Tuning a minibinder against the transcriptional regulator MntR

The surface this binder covers on MntR, a transcriptional regulator from Pseudomonadota, is helical, with exposed aromatic and aliphatic side chains set among charged and polar ones. The binder, a 78-residue miniprotein, meets it mainly with its third and fourth helices. Every structure and binding outcome described here is computed rather than measured.

Target sequence: MTKNEEVLSSNLACFKKKTNNLQGFIQVRAAHRRELIDDYIELIADLIQERGEARQVDLALRLGVTQPTVAKMLKKLIASSLIKHKRYCGVSLTKQGRQLAYENHIRHKIVKTFLIDLGINKKIAQRDAEGIEHHVSNETLLAFIQFSKRFNK

Starting binder: SEEEEEEVDETIEEIKKLVDEGKGDEAAEKLKEALEKGDRYVKSMLLYKLNKLKEANGGNPYKSEVYSNLIMMTIKSL

The two are predicted to dock like this:
Amino acid sequence: MTKNEEVLSSNLACFKKKTNNLQGFIQVRAAHRRELIDDYIELIADLIQERGEARQVDLALRLGVTQPTVAKMLKKLIASSLIKHKRYCGVSLTKQGRQLAYENHIRHKIVKTFLIDLGINKKIAQRDAEGIEHHVSNETLLAFIQFSKRFNK
Amino acid sequence: SEEEEEEVDETIEEIKKLVDEGKGDEAAEKLKEALEKGDRYVKSMLLYKLNKLKEANGGNPYKSEVYSNLIMMTIKSL
């Protein structure tokens, strides 16, 4: 690489760094929203399996938030066709909601397993998987599975 | 629907039987047939249940590898 190419490459890296900080901020906010959606969908699925119903009061208790906060999110989930109203402040998953629950569960497991195979503590791998899982493509997930297969031989 | 869930469960039971018998290639063909017919909801259920089978068989290197391959097939179809 010539001197001029090295200087140009360094300047492009600096510019990308500034642009990436703005995109990273936007991506973190979007990931936070997806994380909240996934938390609600997973908990709704768990409560239905455990008790046959998922109610607003139970969601608020399990998530450590107020019932008005839960109500606001439930409205968004209904508008997105992921859940439906049921009687007595309850909700159920739509087919689309169940599909999302299945897909997100698997994404989490694949990423967590990869992190554990890298030697990361199980508790930390769980937390980091929750932060990463919505930012990886299917191509990356396939690569994670392939790594874990080779690593454990 | 309940019909889709029953069909997925039947497919998963057949795959489990084939894998238990050491017939990983036949299990892959059975899964391929199901993936060709299924919509995204069916594929996501298959993916979930295949992962449960892998978890249950983590102590068996052959079965664990077969289930990993089946999981990869399913992800590629999504």

At the outset, Arg40, Tyr41, Ser44, Met45, Leu47, Tyr48 and Asn51 of the binder's third helix follow the target from Lys95 to Ile106. The fourth helix brings Met72, Ile75 and Lys76 against target Leu142, and binder carboxylates pair with target Lys95, Lys109 and Lys153. Each step mutates the best binder so far, the working design, and is judged against it.

The first step combines S44K and I75L, and predicted affinity falls steeply. Binder Ser44 sits among target Gln99, Tyr102 and Glu103, and binder Ile75 rests on target Asn138 and Leu142. The variant cannot be placed reliably, so there are no new contacts to read. A long lysine may be hard to fit where a serine lay, although this step cannot separate the two mutations.

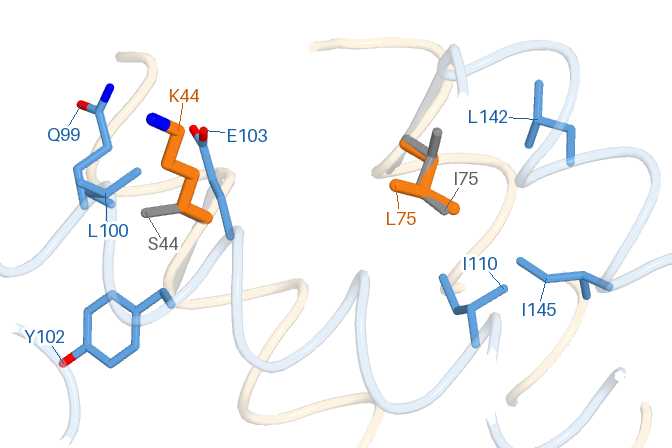
S44K and I75L laid onto the earlier pose, with old side chains gray, new ones orange, and target residues, including Tyr102, Glu103 and Leu142, blue. Only one of the repeated predictions is pictured each time, with dashes for its possible hydrogen bonds; only those that persist from model to model count as bonds in the text.

With E10K, S44A and I75L, the modelled interface improves. Binder Ala44 stays against target Gln99 and Tyr102, Leu75 keeps target Leu142 but loses Asn138, and binder Met72 picks up target Gln146. Position 10 makes no consistent contact with either side chain. Since I75L is present here too, Lys44 becomes the likelier cause of the previous result. All three mutations enter the working design.

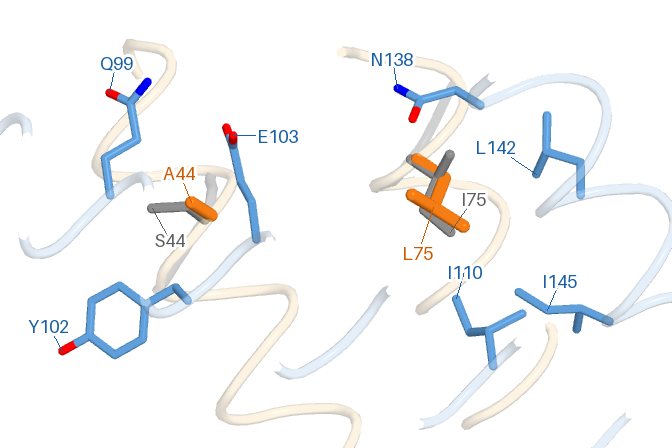
S44A and I75L beside target Gln99, Tyr102, Glu103, Asn138 and Leu142.

The pair N51L and L75I is disfavored by the calculation. Binder Leu51 touches target Ile106 just as the asparagine does, so the added hydrophobicity finds no new partner. Ile75 recovers target Asn138, while binder Ala44 loses target Gln99. These small shifts do not clearly explain the result, and neither mutation is kept.

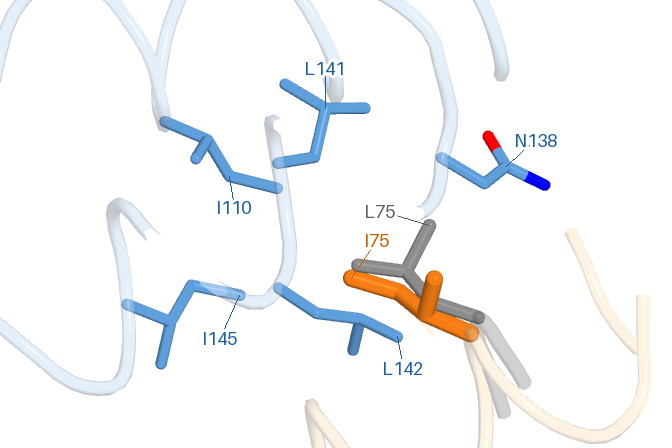
L75I among target Ile110, Asn138, Leu141, Leu142 and Ile145.

Next come R40S and L75Q, and the modelled interface deteriorates badly, leaving no dependable pose. In the working design, Arg40 lies against target Gln99 and forms a salt bridge with target Glu103, a pairing serine cannot make. Glutamine at 75 puts a polar amide where leucine meets target Leu142. Either loss could be responsible, and both mutations are dropped.

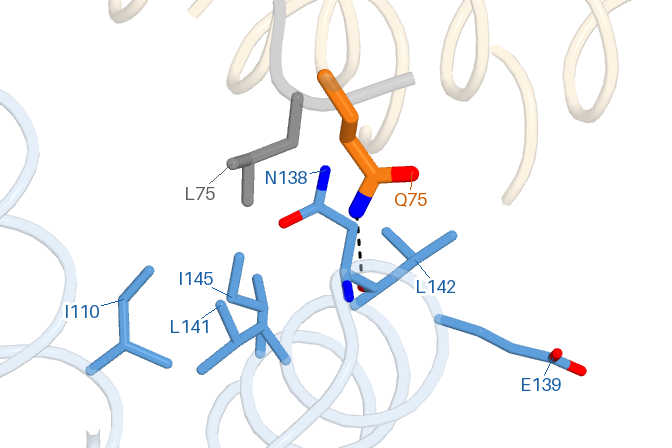
L75Q near target Asn138, Glu139, Leu142 and Ile145.

A44S, E55D and N69L together leave predicted affinity about level. Binder Ser44 touches target Glu103 instead of Gln99 and Tyr102, and the shorter Asp55 still pairs with target Lys109. Leu69 only grazes target Lys149, to which the asparagine makes a hydrogen bond, and binder Tyr41 stops packing against target Arg98. The mutations may each be mild or may offset one another. The working design stays as it is.

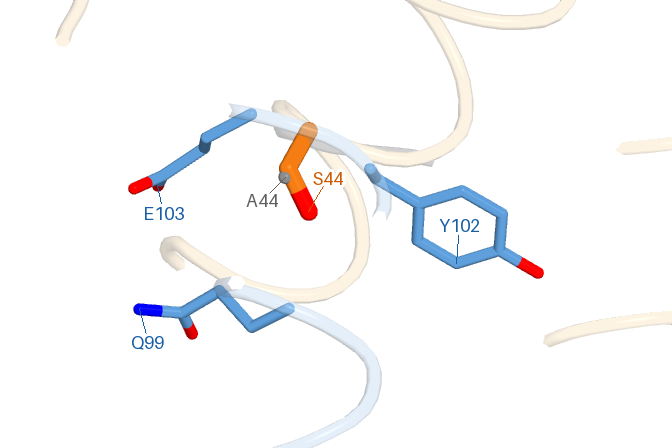
A44S with target Gln99, Tyr102 and Glu103.

D39Q with K76Y is strongly disfavored by the calculation. Binder Asp39, in the loop before the third helix, forms a salt bridge with target Lys95 that neutral glutamine cannot reproduce. At 76, a rigid ring replaces the flexible lysine lying on target Leu142. With no trustworthy placement for the variant, lost charge and poor fit both remain possible causes, and it is set aside.

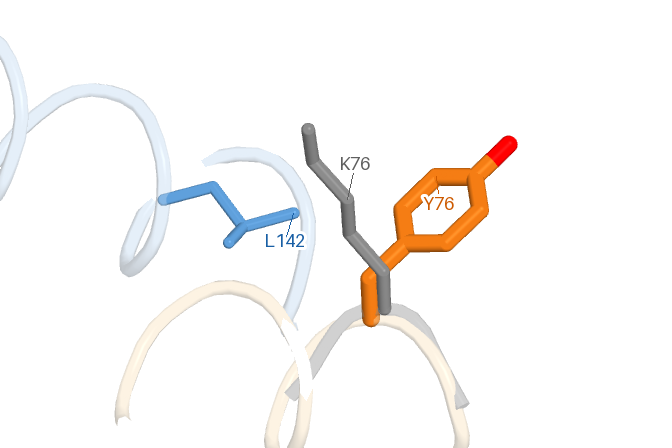
K76Y laid onto the earlier pose, next to target Leu142.

When R40E, L47F and E65L are made together, predicted affinity falls sharply and the binding pose becomes uncertain. Reversing the charge at 40 would set a carboxylate opposite target Glu103. Phe47 adds bulk where leucine meets target Ile106, and Leu65 cannot keep the glutamate's salt bridge to target Lys153. None is retained. A second large drop on replacing binder Arg40 suggests that its charge matters, though other mutations accompany it both times.

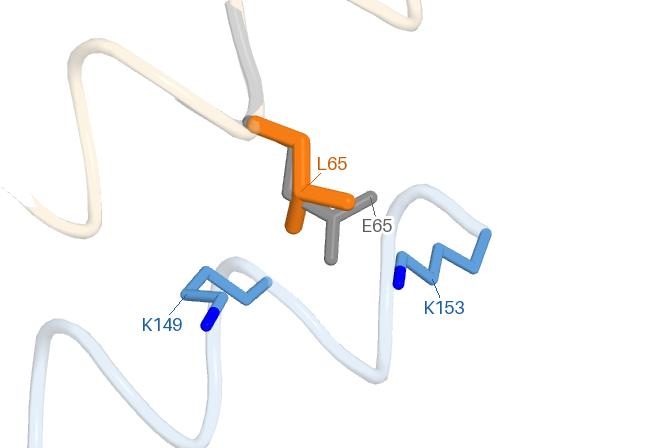
E65L superimposed on the earlier pose, with target Lys149 and Lys153.

Y41F and E65S follow, and predicted affinity rises. Binder Phe41 fills the same niche as the tyrosine, against target Lys95, Arg98, Gln99 and Tyr102. It keeps the backbone hydrogen bond to Gln99 but gives up the hydrogen bond to Arg98. Binder Ser65 loses the salt bridge with target Lys153 and merely brushes Lys149. The contacts do not explain the gain, but they suggest that both lost polar interactions are dispensable. The working design takes both mutations.

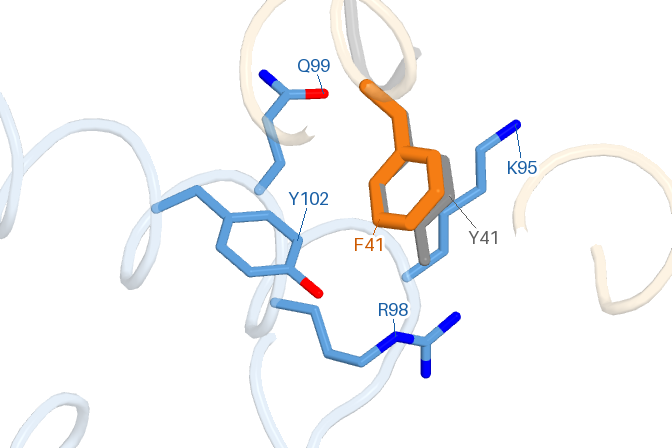
Y41F surrounded by target Lys95, Arg98, Gln99 and Tyr102.

On introducing Y48F, N69D and L78F, the modelled interface deteriorates, and the binder settles in a different pose. Its residue 48 moves from target Tyr102 and His105 to Asn138, Leu141 and Leu142. Residue 69 trades a hydrogen bond with target Lys149 for a salt bridge with Lys95, and residue 78, previously just skimming target Asn138, lands on Ile106. The new contacts reflect a wholesale rearrangement that cannot be assigned to one mutation, and the variant is discarded.

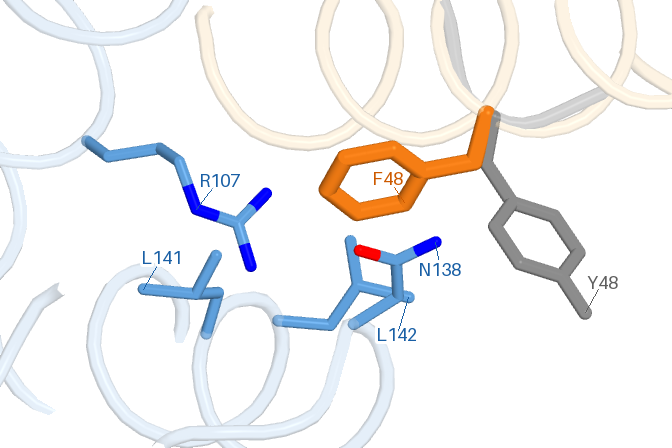
Y48F with the old binder laid onto the new pose, near target Arg107, Asn138, Leu141 and Leu142.

The combination of F41H and Y48I is heavily disfavored by the calculation, which finds no convincing pose. The binder's Phe41 and Tyr48 both lean on target Tyr102, and Tyr48 also covers target His105. Histidine is smaller and more polar than phenylalanine, and isoleucine lacks a flat face, so the packing around Tyr102 plausibly suffers. The working design keeps both its rings.

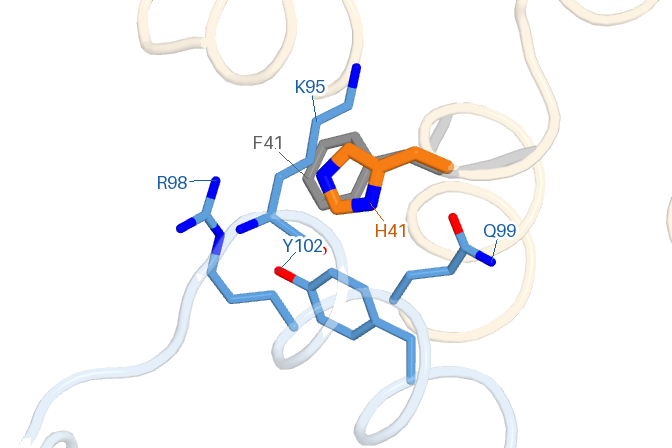
F41H laid onto the earlier pose, among target Lys95, Arg98, Gln99 and Tyr102.

With A44M, Y48R and L75I, predicted affinity falls a long way, and the variant has no reliable placement. Binder Ala44, now lying against target Tyr102 and Glu103, gives way to a much longer side chain, while a flexible cation replaces the ring on target Tyr102 and His105. Isoleucine at 75 is accommodated in the starting design, so suspicion rests on the other two mutations. Nothing is carried forward.

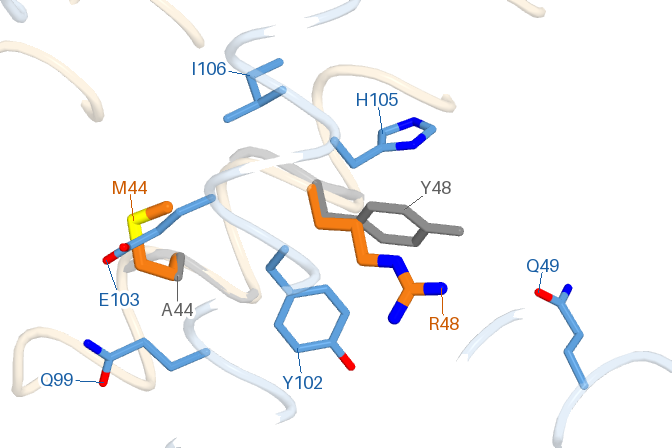
Y48R and A44M overlaid on the earlier pose, with target Gln99, Tyr102, Glu103, His105 and Ile106.

Two tryptophans, E5W and A44W, make the modelled interface deteriorate severely, and neither is kept. In the working design, Glu5 on the first helix pairs with target Arg98. Tryptophan removes that charge, and at 44 it puts the largest side chain where a methyl group meets target Tyr102 and Glu103. Crowding is a reasonable guess, but the pose is too uncertain to confirm it.

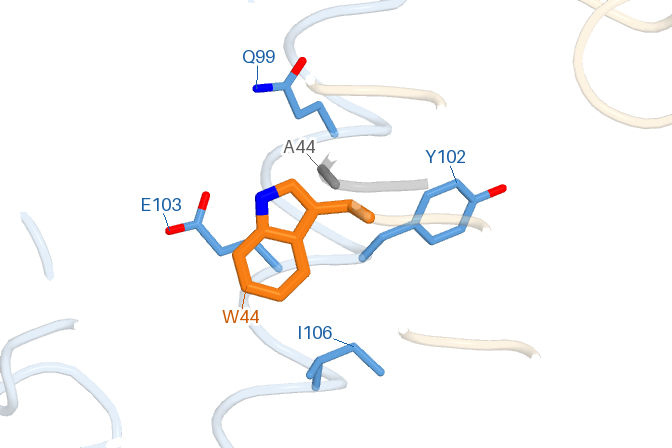
A44W beside target Gln99, Tyr102, Glu103 and Ile106.

At the same positions, E5I and A44N are strongly disfavored by the calculation. Here the contacts can be read: binder Asn44 touches target Gln99 and hydrogen-bonds to Glu103, but leaves Tyr102. Target Arg98 loses both its salt bridge from binder residue 5 and its packing with binder Phe41. The new hydrogen bond apparently does not make up for these losses, and the working design stands.

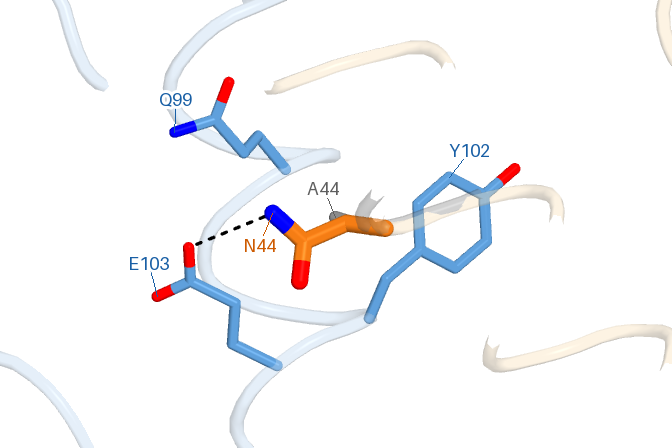
A44N with target Gln99, Tyr102 and Glu103.

A44F, N51Y and E55Y arrive together, and predicted affinity falls. Binder Tyr51 extends beyond target Ile106 to Lys109 and Ile110 and hydrogen-bonds to Thr113, while binder Leu75 gains target Asn138. Against that, Tyr55 forfeits the salt bridge to target Lys109 and scarcely reaches Thr113. Phe44 exchanges target Tyr102 for Gln99, and binder Arg40 loses its hold on target Gln99 and Glu103. A ring can therefore be accommodated at 44, though perhaps at its neighbor's expense. The set is not adopted.

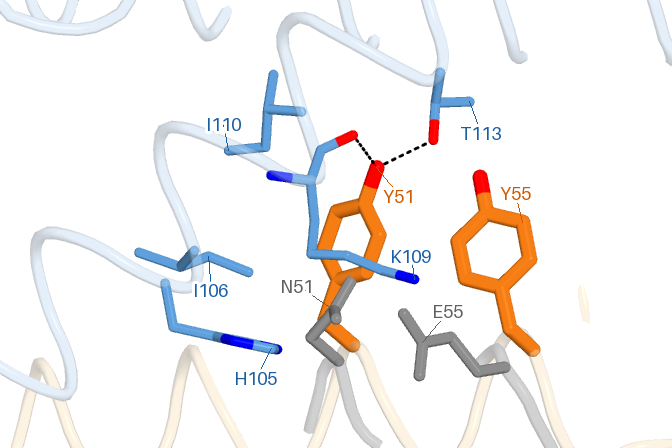
N51Y and E55Y alongside target His105, Ile106, Lys109, Ile110 and Thr113.

N51Y paired with L75I is favored by the calculation. Where asparagine touches only target Ile106, binder Tyr51 packs against both Ile106 and Lys109 and hydrogen-bonds to target Thr113. Ile75 adds target Asn138 to its contact with Leu142, and binder Tyr48 gains target Ile106. L75I fared worse alongside Leu51, which points to the tyrosine's reach and hydroxyl as the advantage, although the binder has also changed at 41 and 65 since then. Both mutations join the working design.

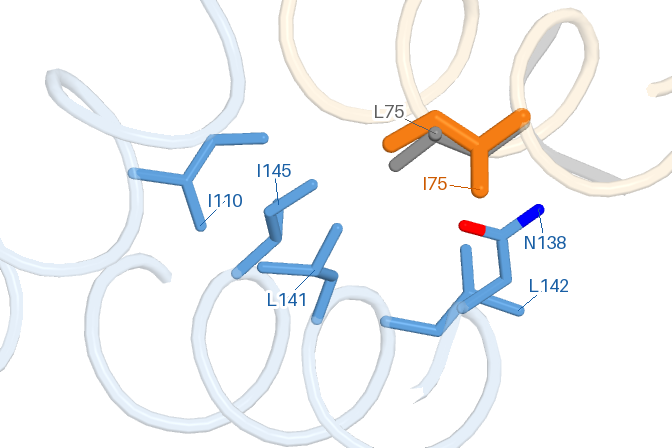
L75I near target Ile110, Asn138, Leu141, Leu142 and Ile145.

With F41Y, P61S and I75L, the modelled interface deteriorates. Binder Tyr41 regains the hydrogen bond to target Arg98 but no longer packs against it, and binder Glu5 loses its salt bridge to the same arginine. Leu75 lets go of target Asn138, and binder Ala44 of target Glu103. Position 61 has no lasting contact either way, though replacing proline could affect the fourth helix. The hydroxyl may compete with Glu5 for the arginine, but its effect is not isolated. These mutations are left out.

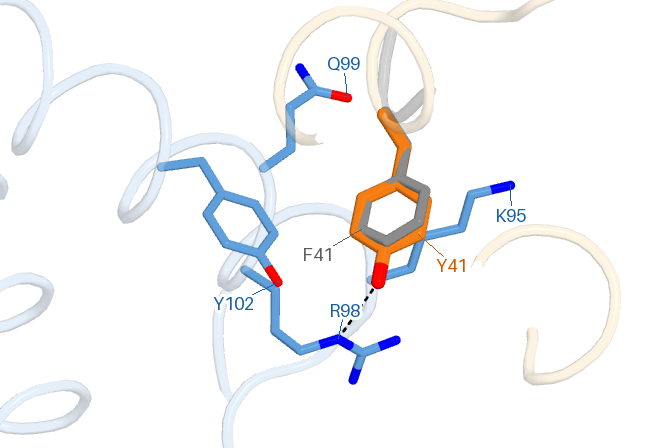
F41Y among target Lys95, Arg98, Gln99 and Tyr102.

The best design overall is thus the one obtained with N51Y and L75I. It differs from the start by E10K, Y41F, S44A, N51Y and E65S, position 75 having returned to isoleucine. The calculation strongly favors it over the starting binder and models its interface with confidence.

Final binder: SEEEEEEVDKTIEEIKKLVDEGKGDEAAEKLKEALEKGDRFVKAMLLYKLYKLKEANGGNPYKSSVYSNLIMMTIKSL

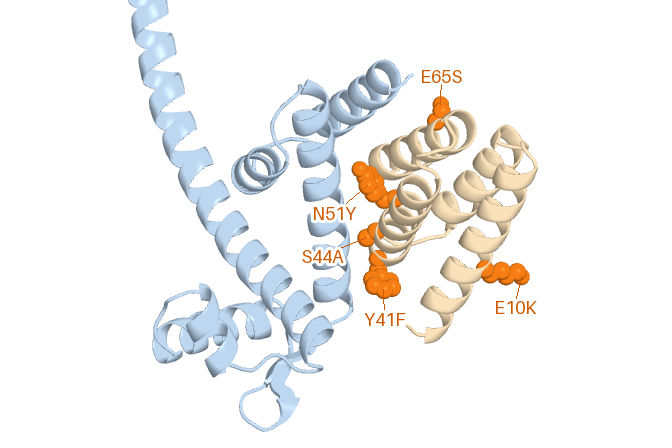
The whole final complex, with the target pale blue, the binder pale orange, and side chains that differ from the start as orange spheres.

Against this face of MntR, the predictions favor a helix carrying a row of aromatic side chains: phenylalanine at 41 against target Lys95, Arg98, Gln99 and Tyr102, tyrosine at 48 over target Tyr102, His105 and Ile106, and tyrosine at 51 reaching target Thr113. Between the rings, position 44 does best small, with alanine in the best design and serine apparently tolerated. Binder Met45 and Leu47 complete that strip, while Met72 and a branched aliphatic residue at 75 cover the patch around target Leu142. At the rim, the favored design keeps complementary charges: Glu4 and Asp39 for target Lys95, Glu5 for target Arg98, Arg40 for target Glu103, and an acid at 55 for target Lys109. The charge at 65 appears expendable.

The predictions disfavor variants that enlarge position 44 beyond serine, replace binder Tyr48 or Arg40, remove the acids at 5, 39 or 55, or place histidine at 41 or glutamine at 75. Each of those mutations comes with others, so they are best read as warnings about likely causes.